Mutating a minibinder against an Agrococcus protein

The target is an unannotated protein from Agrococcus sp. SL85, or possibly one domain of it. The site is a stretch of strand rich in aspartate and the loop that follows it, faced by helices 1 and 3 of an 83-residue binder.

Target sequence: MDALINAAPESVVAKPIGTLPALTQDLSLVVSLDVPALELMNTVREGCGELLEDISLTDDYRGSNIAENSKSLTFALRFRAMDRTLTQVEASEARDKAVALASKRFKAEIRA

Starting binder: SRRDVRDYIDHAERLVREFRGTLTDRNLARFQRQVAAFYRELERIDPDSPEAAAQLERLEQRVRRMTRQLYRARREEMERRNQ

Co-folded model of the target and the binder:
Amino acid sequence: MDALINAAPESVVAKPIGTLPALTQDLSLVVSLDVPALELMNTVREGCGELLEDISLTDDYRGSNIAENSKSLTFALRFRAMDRTLTQVEASEARDKAVALASKRFKAEIRA
Amino acid sequence: SRRDVRDYIDHAERLVREFRGTLTDRNLARFQRQVAAFYRELERIDPDSPEAAAQLERLEQRVRRMTRQLYRARREEMERRNQ
């Protein structure tokens, strides 16, 4: 890591070191208990496409306000483009595609 | 509803116990204090107040935020141990 800022021989170039800013969103989906979390996560990743840098599960909830035989799974989505700063619209469009795919495959319903 | 919020706080409490082995002592203490505070806040909400529904919704949102922080803290500690 420090090699990027180490004063060894020649470094170099005034290359920007960081990445462009990421944009994060949370997504909660209600699915049947028998839908494996990994399969839903993979579907969300697929639907978001190349702008999605990282996805992780941040809740698995089955309380009284969730429909019988269902669970609410929450994911943190981190979006980033290599060549530009993303807009909220671009991230929301990617997320909407993921919701549509999850709805089609698992009858997932978005939960705010 | 009051029952829905209590169920979320109970869920958070169970997660803190389940994740104890993969949290730092500092994070464990922080999340335990937050859970205790959520129960006390729920107790203080007057069910007959016209503001009760809004107070319950805001409390639920804070509990949900805490559970996200809890999962993140666990993931970070697991990654640190695997380096």

Every structure and binding call here is computed, not measured.

Round 1 makes p.Arg68Leu in helix 3, where the arginine lies against target Asp26 and Thr58 and forms a salt bridge with Asp26. Against the starting design, predicted binding gives a large advantage to the start. The variant cannot be placed reliably, probably because leucine cannot replace the charge pair.

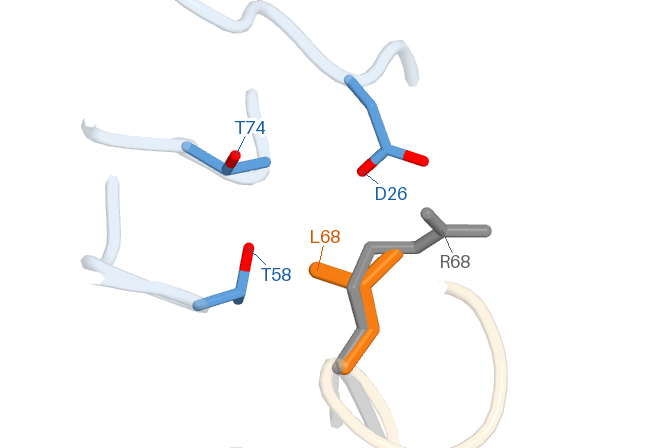
p.Arg68Leu overlaid on the earlier pose, with the old side chain gray, the new one orange, and target Asp26, Thr58 and Thr74 blue. Throughout, dashed lines are the polar contacts of just the one model drawn; the discussion ignores those that don't recur across predictions.

Round 2 makes p.Asp4Glu in helix 1, where the aspartate hydrogen-bonds to target Ser64 and touches Asn65. The computed call on binding is unfavorable. No dependable pose emerges; since the charge is unchanged, the extra length may be at fault.

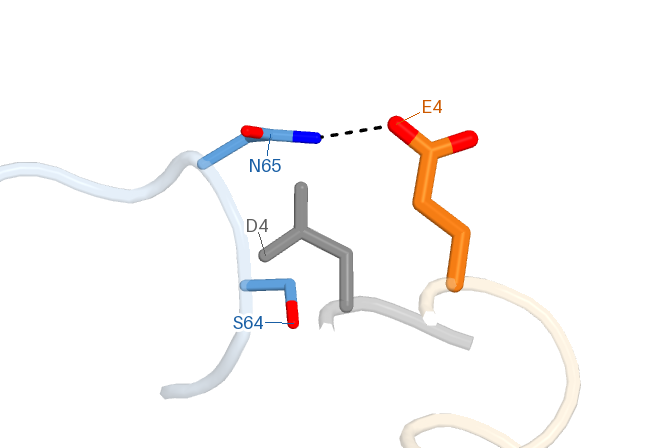
p.Asp4Glu beside target Ser64 and Asn65.

Round 3 makes p.Arg3Gln at a helix 1 residue that only grazes target Ser64. Relative to the start, the mutation is predicted to disfavor complex formation. Glutamine grazes the same serine, so the contacts do not explain the loss.

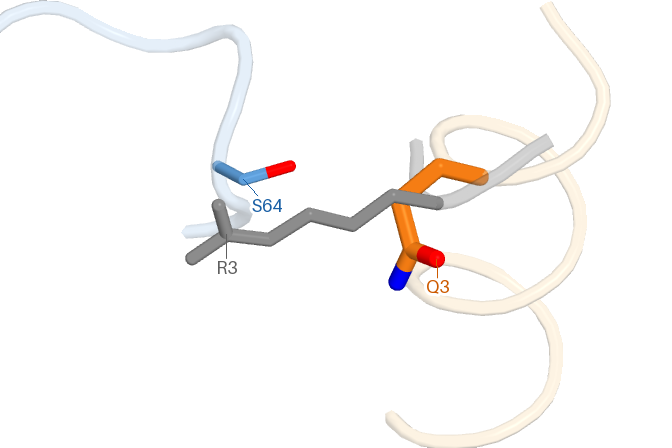
p.Arg3Gln beside target Ser64.

Round 4 makes p.Thr67Val + p.Tyr71Phe in helix 3. The threonine hydrogen-bonds to target Asp59, and the tyrosine rests on Thr58 and Asp59. According to the prediction, the pair makes the binder far better at holding the target, and both mutations are carried forward. Val67 sits against target Asp59 and Phe71 spans Leu57 through Asp60, although helix 1 loses some contacts. Shedding two hydroxyls may let this face settle on the strand with less cost in displaced water, but neither mutation can be credited alone.

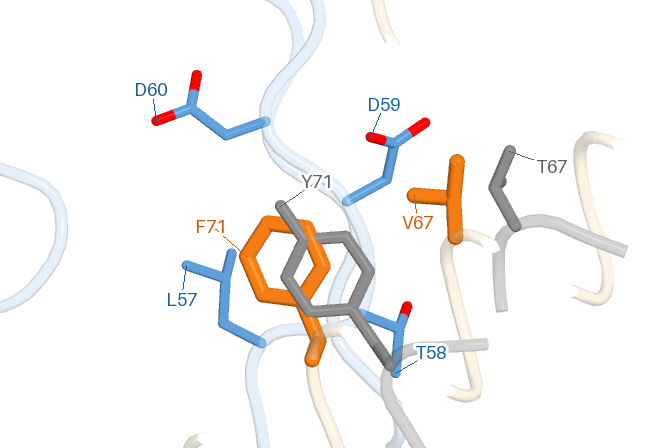
p.Thr67Val + p.Tyr71Phe beside target Leu57 through Asp60.

Round 5 makes p.Tyr8Phe + p.His11Lys in helix 1, where both old residues hydrogen-bond to target Asp59 and lean on Tyr61. In predicted binding, the best design so far has a large advantage. The variant has no reliable pose, perhaps because phenylalanine lacks the hydroxyl and flexible lysine poorly mimics histidine's ring.

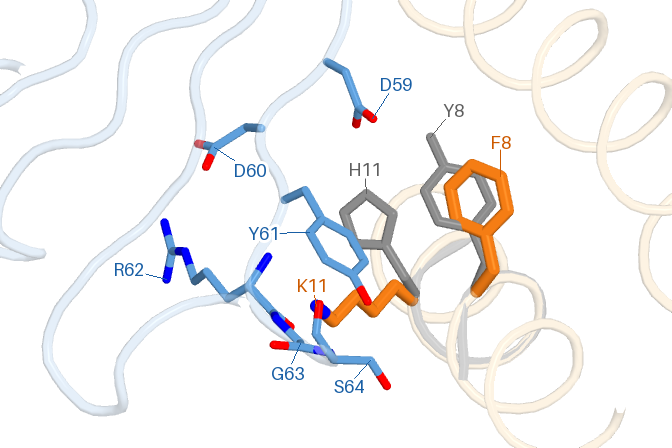
p.Tyr8Phe + p.His11Lys overlaid on the earlier pose, with target Asp59 through Ser64.

Round 6 makes p.Arg14Tyr in helix 1, where the arginine just brushes target Arg62. The modelled effect on binding is strongly unfavorable. Tyrosine finds no lasting partner. Losing positive charge near an acidic strand may matter, though the faint original contact explains little.

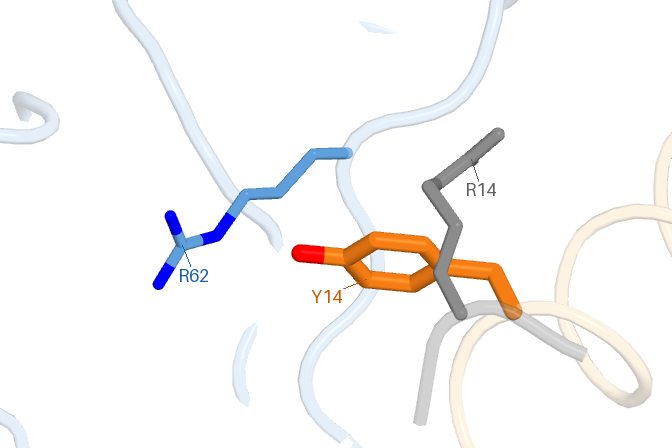
p.Arg14Tyr beside target Arg62.

Round 7 makes p.Tyr8Asn + p.Phe71His. The tyrosine engages target Asp59 and Tyr61, while the phenylalanine covers Leu57 through Asp60. Relative to the best design so far, the pair is expected to disfavor complex formation. The pose shifts, with Asn8 hydrogen-bonding to the backbone of target Arg62 and His71 to Asp60. Binder His11 trades target Asp59 and Tyr61 for Asp60, and the new bonds apparently do not repay what is lost.

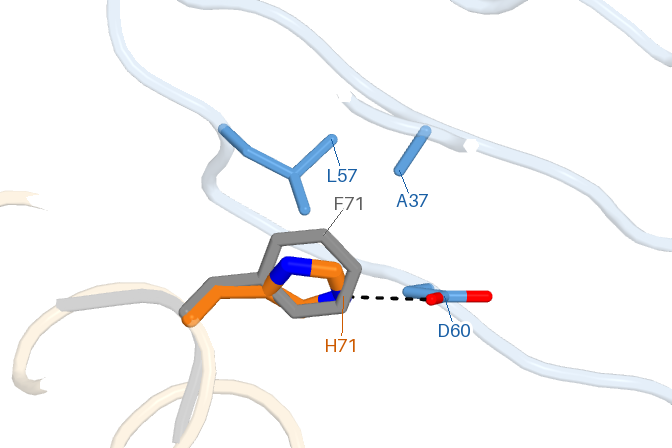
p.Phe71His with target Ala37, Leu57 and Asp60, the old binder overlaid on the new pose.

Round 8 makes p.Tyr8Ile + p.Arg75Ser. The tyrosine meets target Asp59 and Tyr61; the arginine, in helix 3, forms a salt bridge with Asp54 and touches Ser56. The prediction makes this binder far worse at holding the target. Neither replacement keeps a stable contact, suggesting that the shorter side chains give up anchors on both helices.

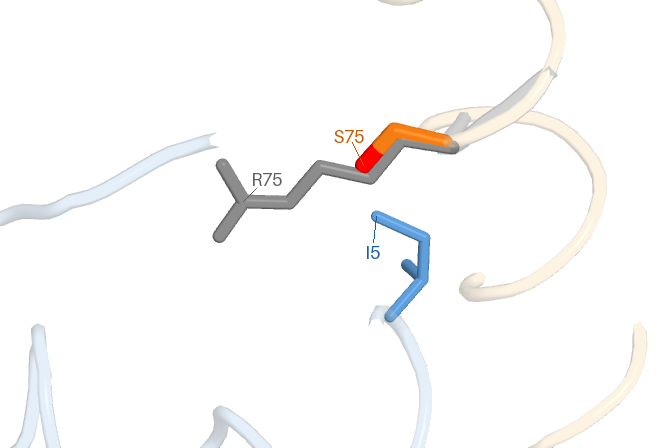
p.Arg75Ser with target Ile5, the old binder overlaid on the new pose.

Round 9 makes p.Val67Ile, where valine sits against target Asp59. The predicted binding advantage goes to the best design so far. Isoleucine touches the same residue, so the contacts show no cause, though the space may be tight for an extra carbon.

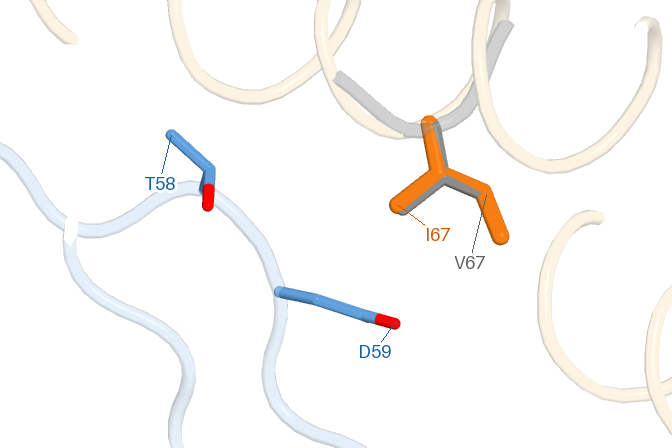
p.Val67Ile beside target Thr58 and Asp59.

Round 10 makes p.Leu15Phe + p.Val67Phe. The leucine, in helix 1, skims target Asp59 and Asp60, and the valine rests on Asp59. The computed binding call is strongly unfavorable. The complex cannot be modelled with confidence, plausibly because one or both rings crowd the strand.

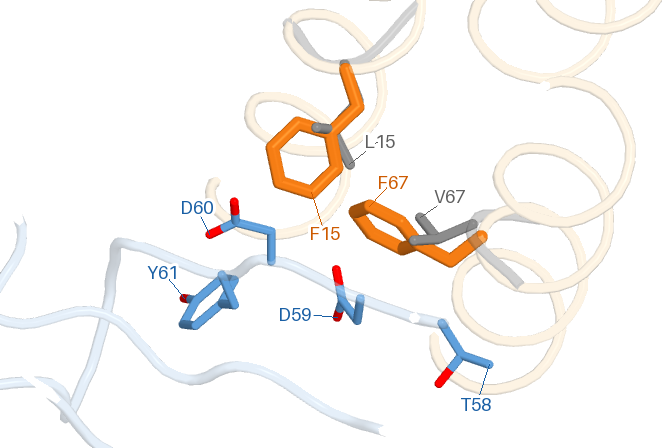
p.Leu15Phe + p.Val67Phe overlaid on the earlier pose, with target Thr58 through Tyr61.

Round 11 makes p.Asp7Asn + p.Tyr8Arg in helix 1. The aspartate hydrogen-bonds to target Ser64, and the tyrosine engages Asp59 and Tyr61. Compared with the best design so far, the pair is predicted to disfavor the complex. Arg8 forms a salt bridge with target Asp59 and still touches Tyr61, but Asn7 scarcely reaches Tyr61 and Ser64. The new charge pair seems not to offset the loss of the loop bond and the aromatic ring.

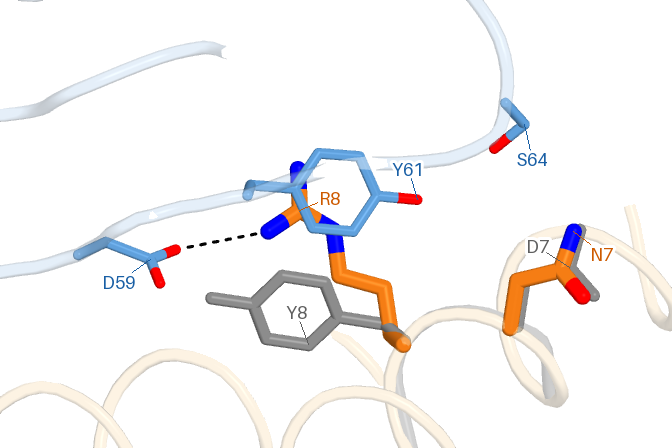
p.Asp7Asn + p.Tyr8Arg beside target Asp59, Tyr61 and Ser64.

Round 12 makes p.Asp7Ser + p.Phe71Leu, replacing the partner of target Ser64 and the ring over Leu57 through Asp60. By the prediction, the binder is about as good at holding the target as before, and the pair is not kept. In a shifted pose, Ser7 hydrogen-bonds to target Arg62 and Leu71 covers Leu57 through Asp59. Binder Arg3 gains a salt bridge to target Glu68, while binder Tyr8 and His11 lose their bonds to target Asp59. Gains and losses may roughly cancel.

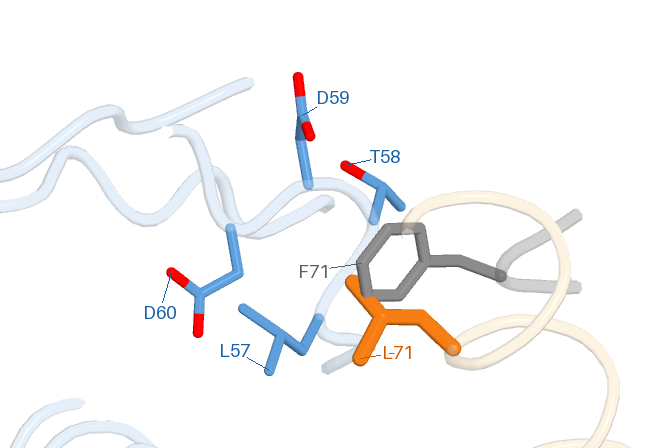
p.Phe71Leu beside target Leu57 through Asp60.

Round 13 makes p.Arg74Gly in helix 3, where the arginine lightly touches target Leu57. In modelled binding, the advantage lies with the best design so far. Glycine holds no contact, and binder Arg75 loses its salt bridge to target Asp54, possibly because glycine loosens the helix.

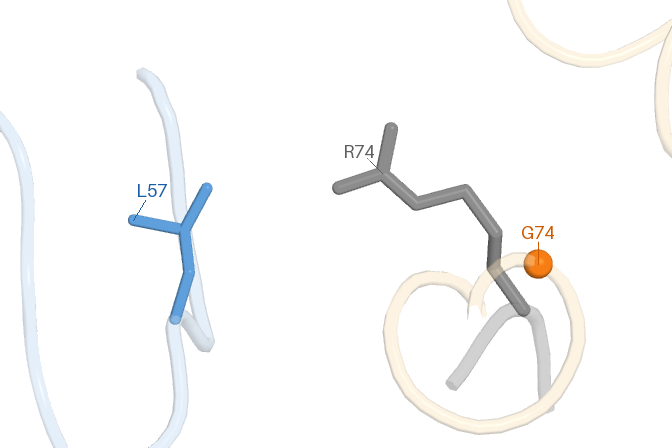
p.Arg74Gly beside target Leu57.

Round 14 makes p.Leu15Met + p.Phe71His. The leucine skims target Asp59 and Asp60, and the phenylalanine covers Leu57 through Asp60. The predicted effect on binding is strongly unfavorable. No trustworthy pose results. A polar ring may suit this patch poorly, although methionine's share cannot be separated.

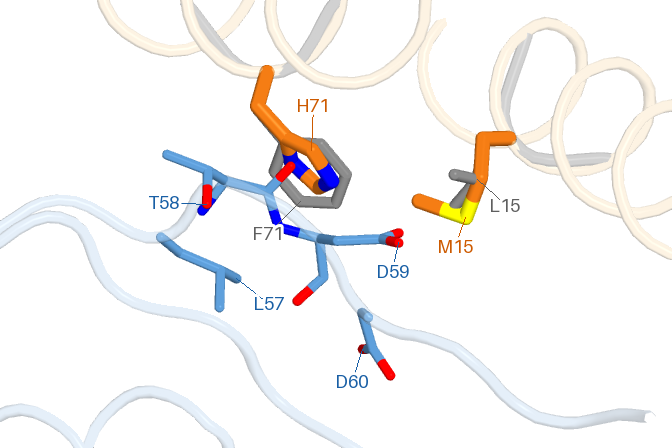
p.Leu15Met + p.Phe71His overlaid on the earlier pose, with target Leu57 through Asp60.

Round 15 makes p.His11Asn, where histidine hydrogen-bonds to target Asp59 and leans on Tyr61. Relative to the best design so far, the mutation is predicted to favor complex formation, and it is carried forward. Asparagine keeps both contacts and adds hydrogen bonds to the backbone of target Asp60 and Arg62. Its compact amide, both donor and acceptor, probably matches the exposed backbone. Binder Asp7 gains contact with target Gly63 and the Ser64 backbone, and binder Tyr8 switches its hydrogen bond from target Asp59 to Arg111.

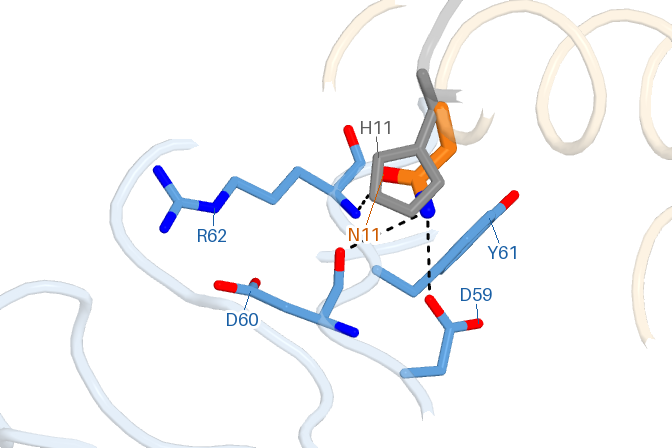
p.His11Asn beside target Asp59 through Arg62.

Round 16 makes p.Arg14Gln + p.Phe71Gln. The arginine now hydrogen-bonds to the backbone of target Asp60 and lies against Arg62 despite their like charges; the phenylalanine covers Leu57 through Asp59. According to the prediction, the binder becomes far worse at holding the target. Its placement is uncertain, perhaps because glutamine supplies neither arginine's reach nor phenylalanine's nonpolar face.

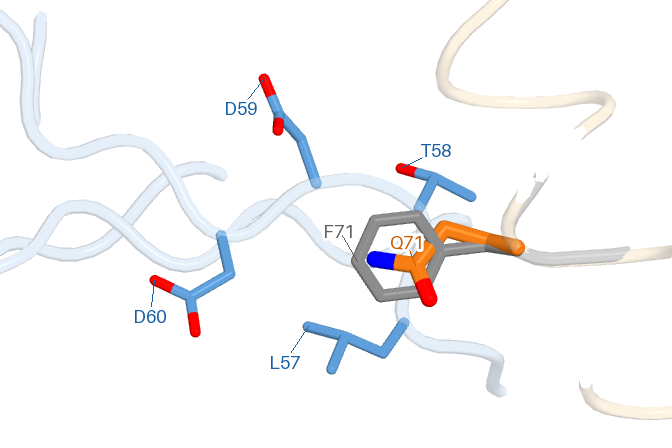
p.Phe71Gln overlaid on the earlier pose, with target Leu57 through Asp60.

Round 17 makes p.Asp4His + p.Val67Glu. The aspartate now only grazes target Tyr61, and the valine rests on Asp59. Computed binding gives a large advantage to the best design so far. His4 has no stable partner, and Glu67 brings negative charge close to target Asp59. Repulsion is a likely contributor, and helix 1 also loses its bonds to target Arg111 and the Ser64 backbone.

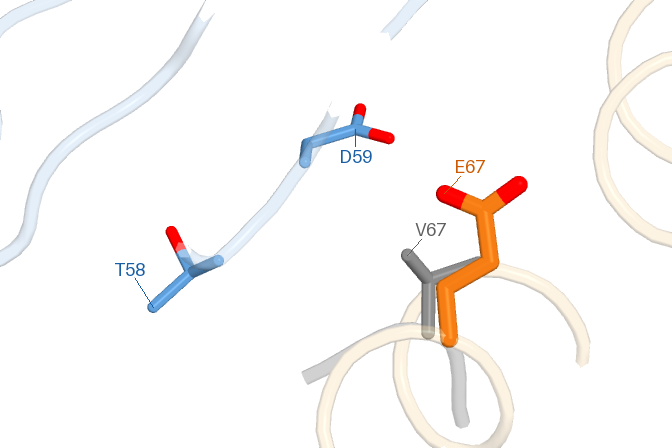
p.Val67Glu beside target Thr58 and Asp59.

Round 18 makes p.Tyr8Gln + p.Asn11Ser. Both old residues touch target Tyr61; the tyrosine bonds to Arg111, and the asparagine to Asp59 and the nearby backbone. The predicted binding call is strongly unfavorable. No reliable pose is found. Serine is probably too short to reproduce the amide's bonds, and glutamine lacks a ring to set against target Tyr61.

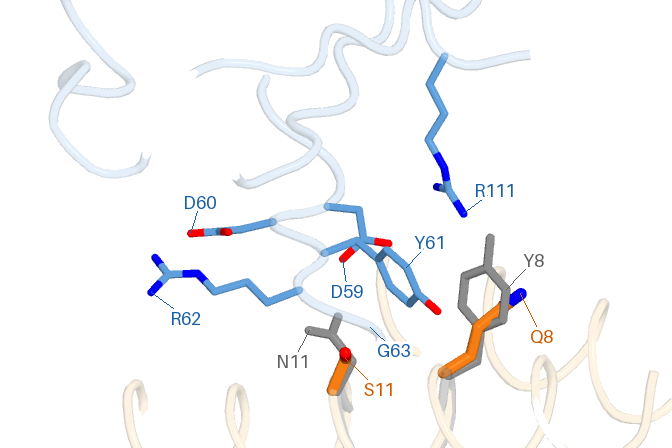
p.Tyr8Gln + p.Asn11Ser overlaid on the earlier pose, with target Asp59 through Gly63 and Arg111.

The best design overall comes from round 15. It carries p.His11Asn + p.Thr67Val + p.Tyr71Phe, has a confidently modelled interface, and is predicted to bind far better than the start.

Final binder: SRRDVRDYIDNAERLVREFRGTLTDRNLARFQRQVAAFYRELERIDPDSPEAAAQLERLEQRVRRMVRQLFRARREEMERRNQ

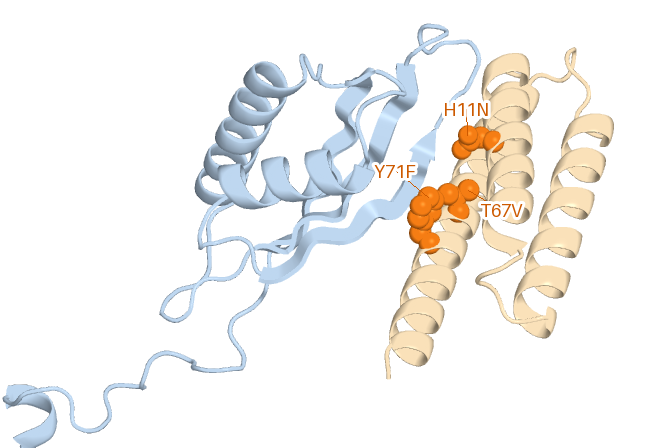
The final complex, with the target pale blue, the binder pale orange, and side chains that differ from the start as orange spheres.

For this target, the predictions favor nonpolar packing from helix 3: a small valine at binder position 67 against target Asp59, and phenylalanine at 71 over Leu57 through Asp59. Leucine at 71 may be tolerated, though it appears only in a pair. Binder Arg75 adds a salt bridge to target Asp54.

From helix 1 they favor hydrogen bonding, led by asparagine at 11, which reaches target Asp59 and the backbone of Asp60 and Arg62. Around it, binder Asp7 meets target Ser64, binder Arg14 meets target Asp60, and binder Tyr8 meets target Tyr61 and Arg111. Every variant replacing Tyr8 fares worse, although each carries a second mutation.

The predictions argue against extra bulk or negative charge at binder position 67 and, on the evidence of paired mutations, polar side chains at 71. They also favor keeping binder Asp4 and the arginines at 3, 14, 68 and 74, where single replacements lower predicted binding even when the original contact looks slight.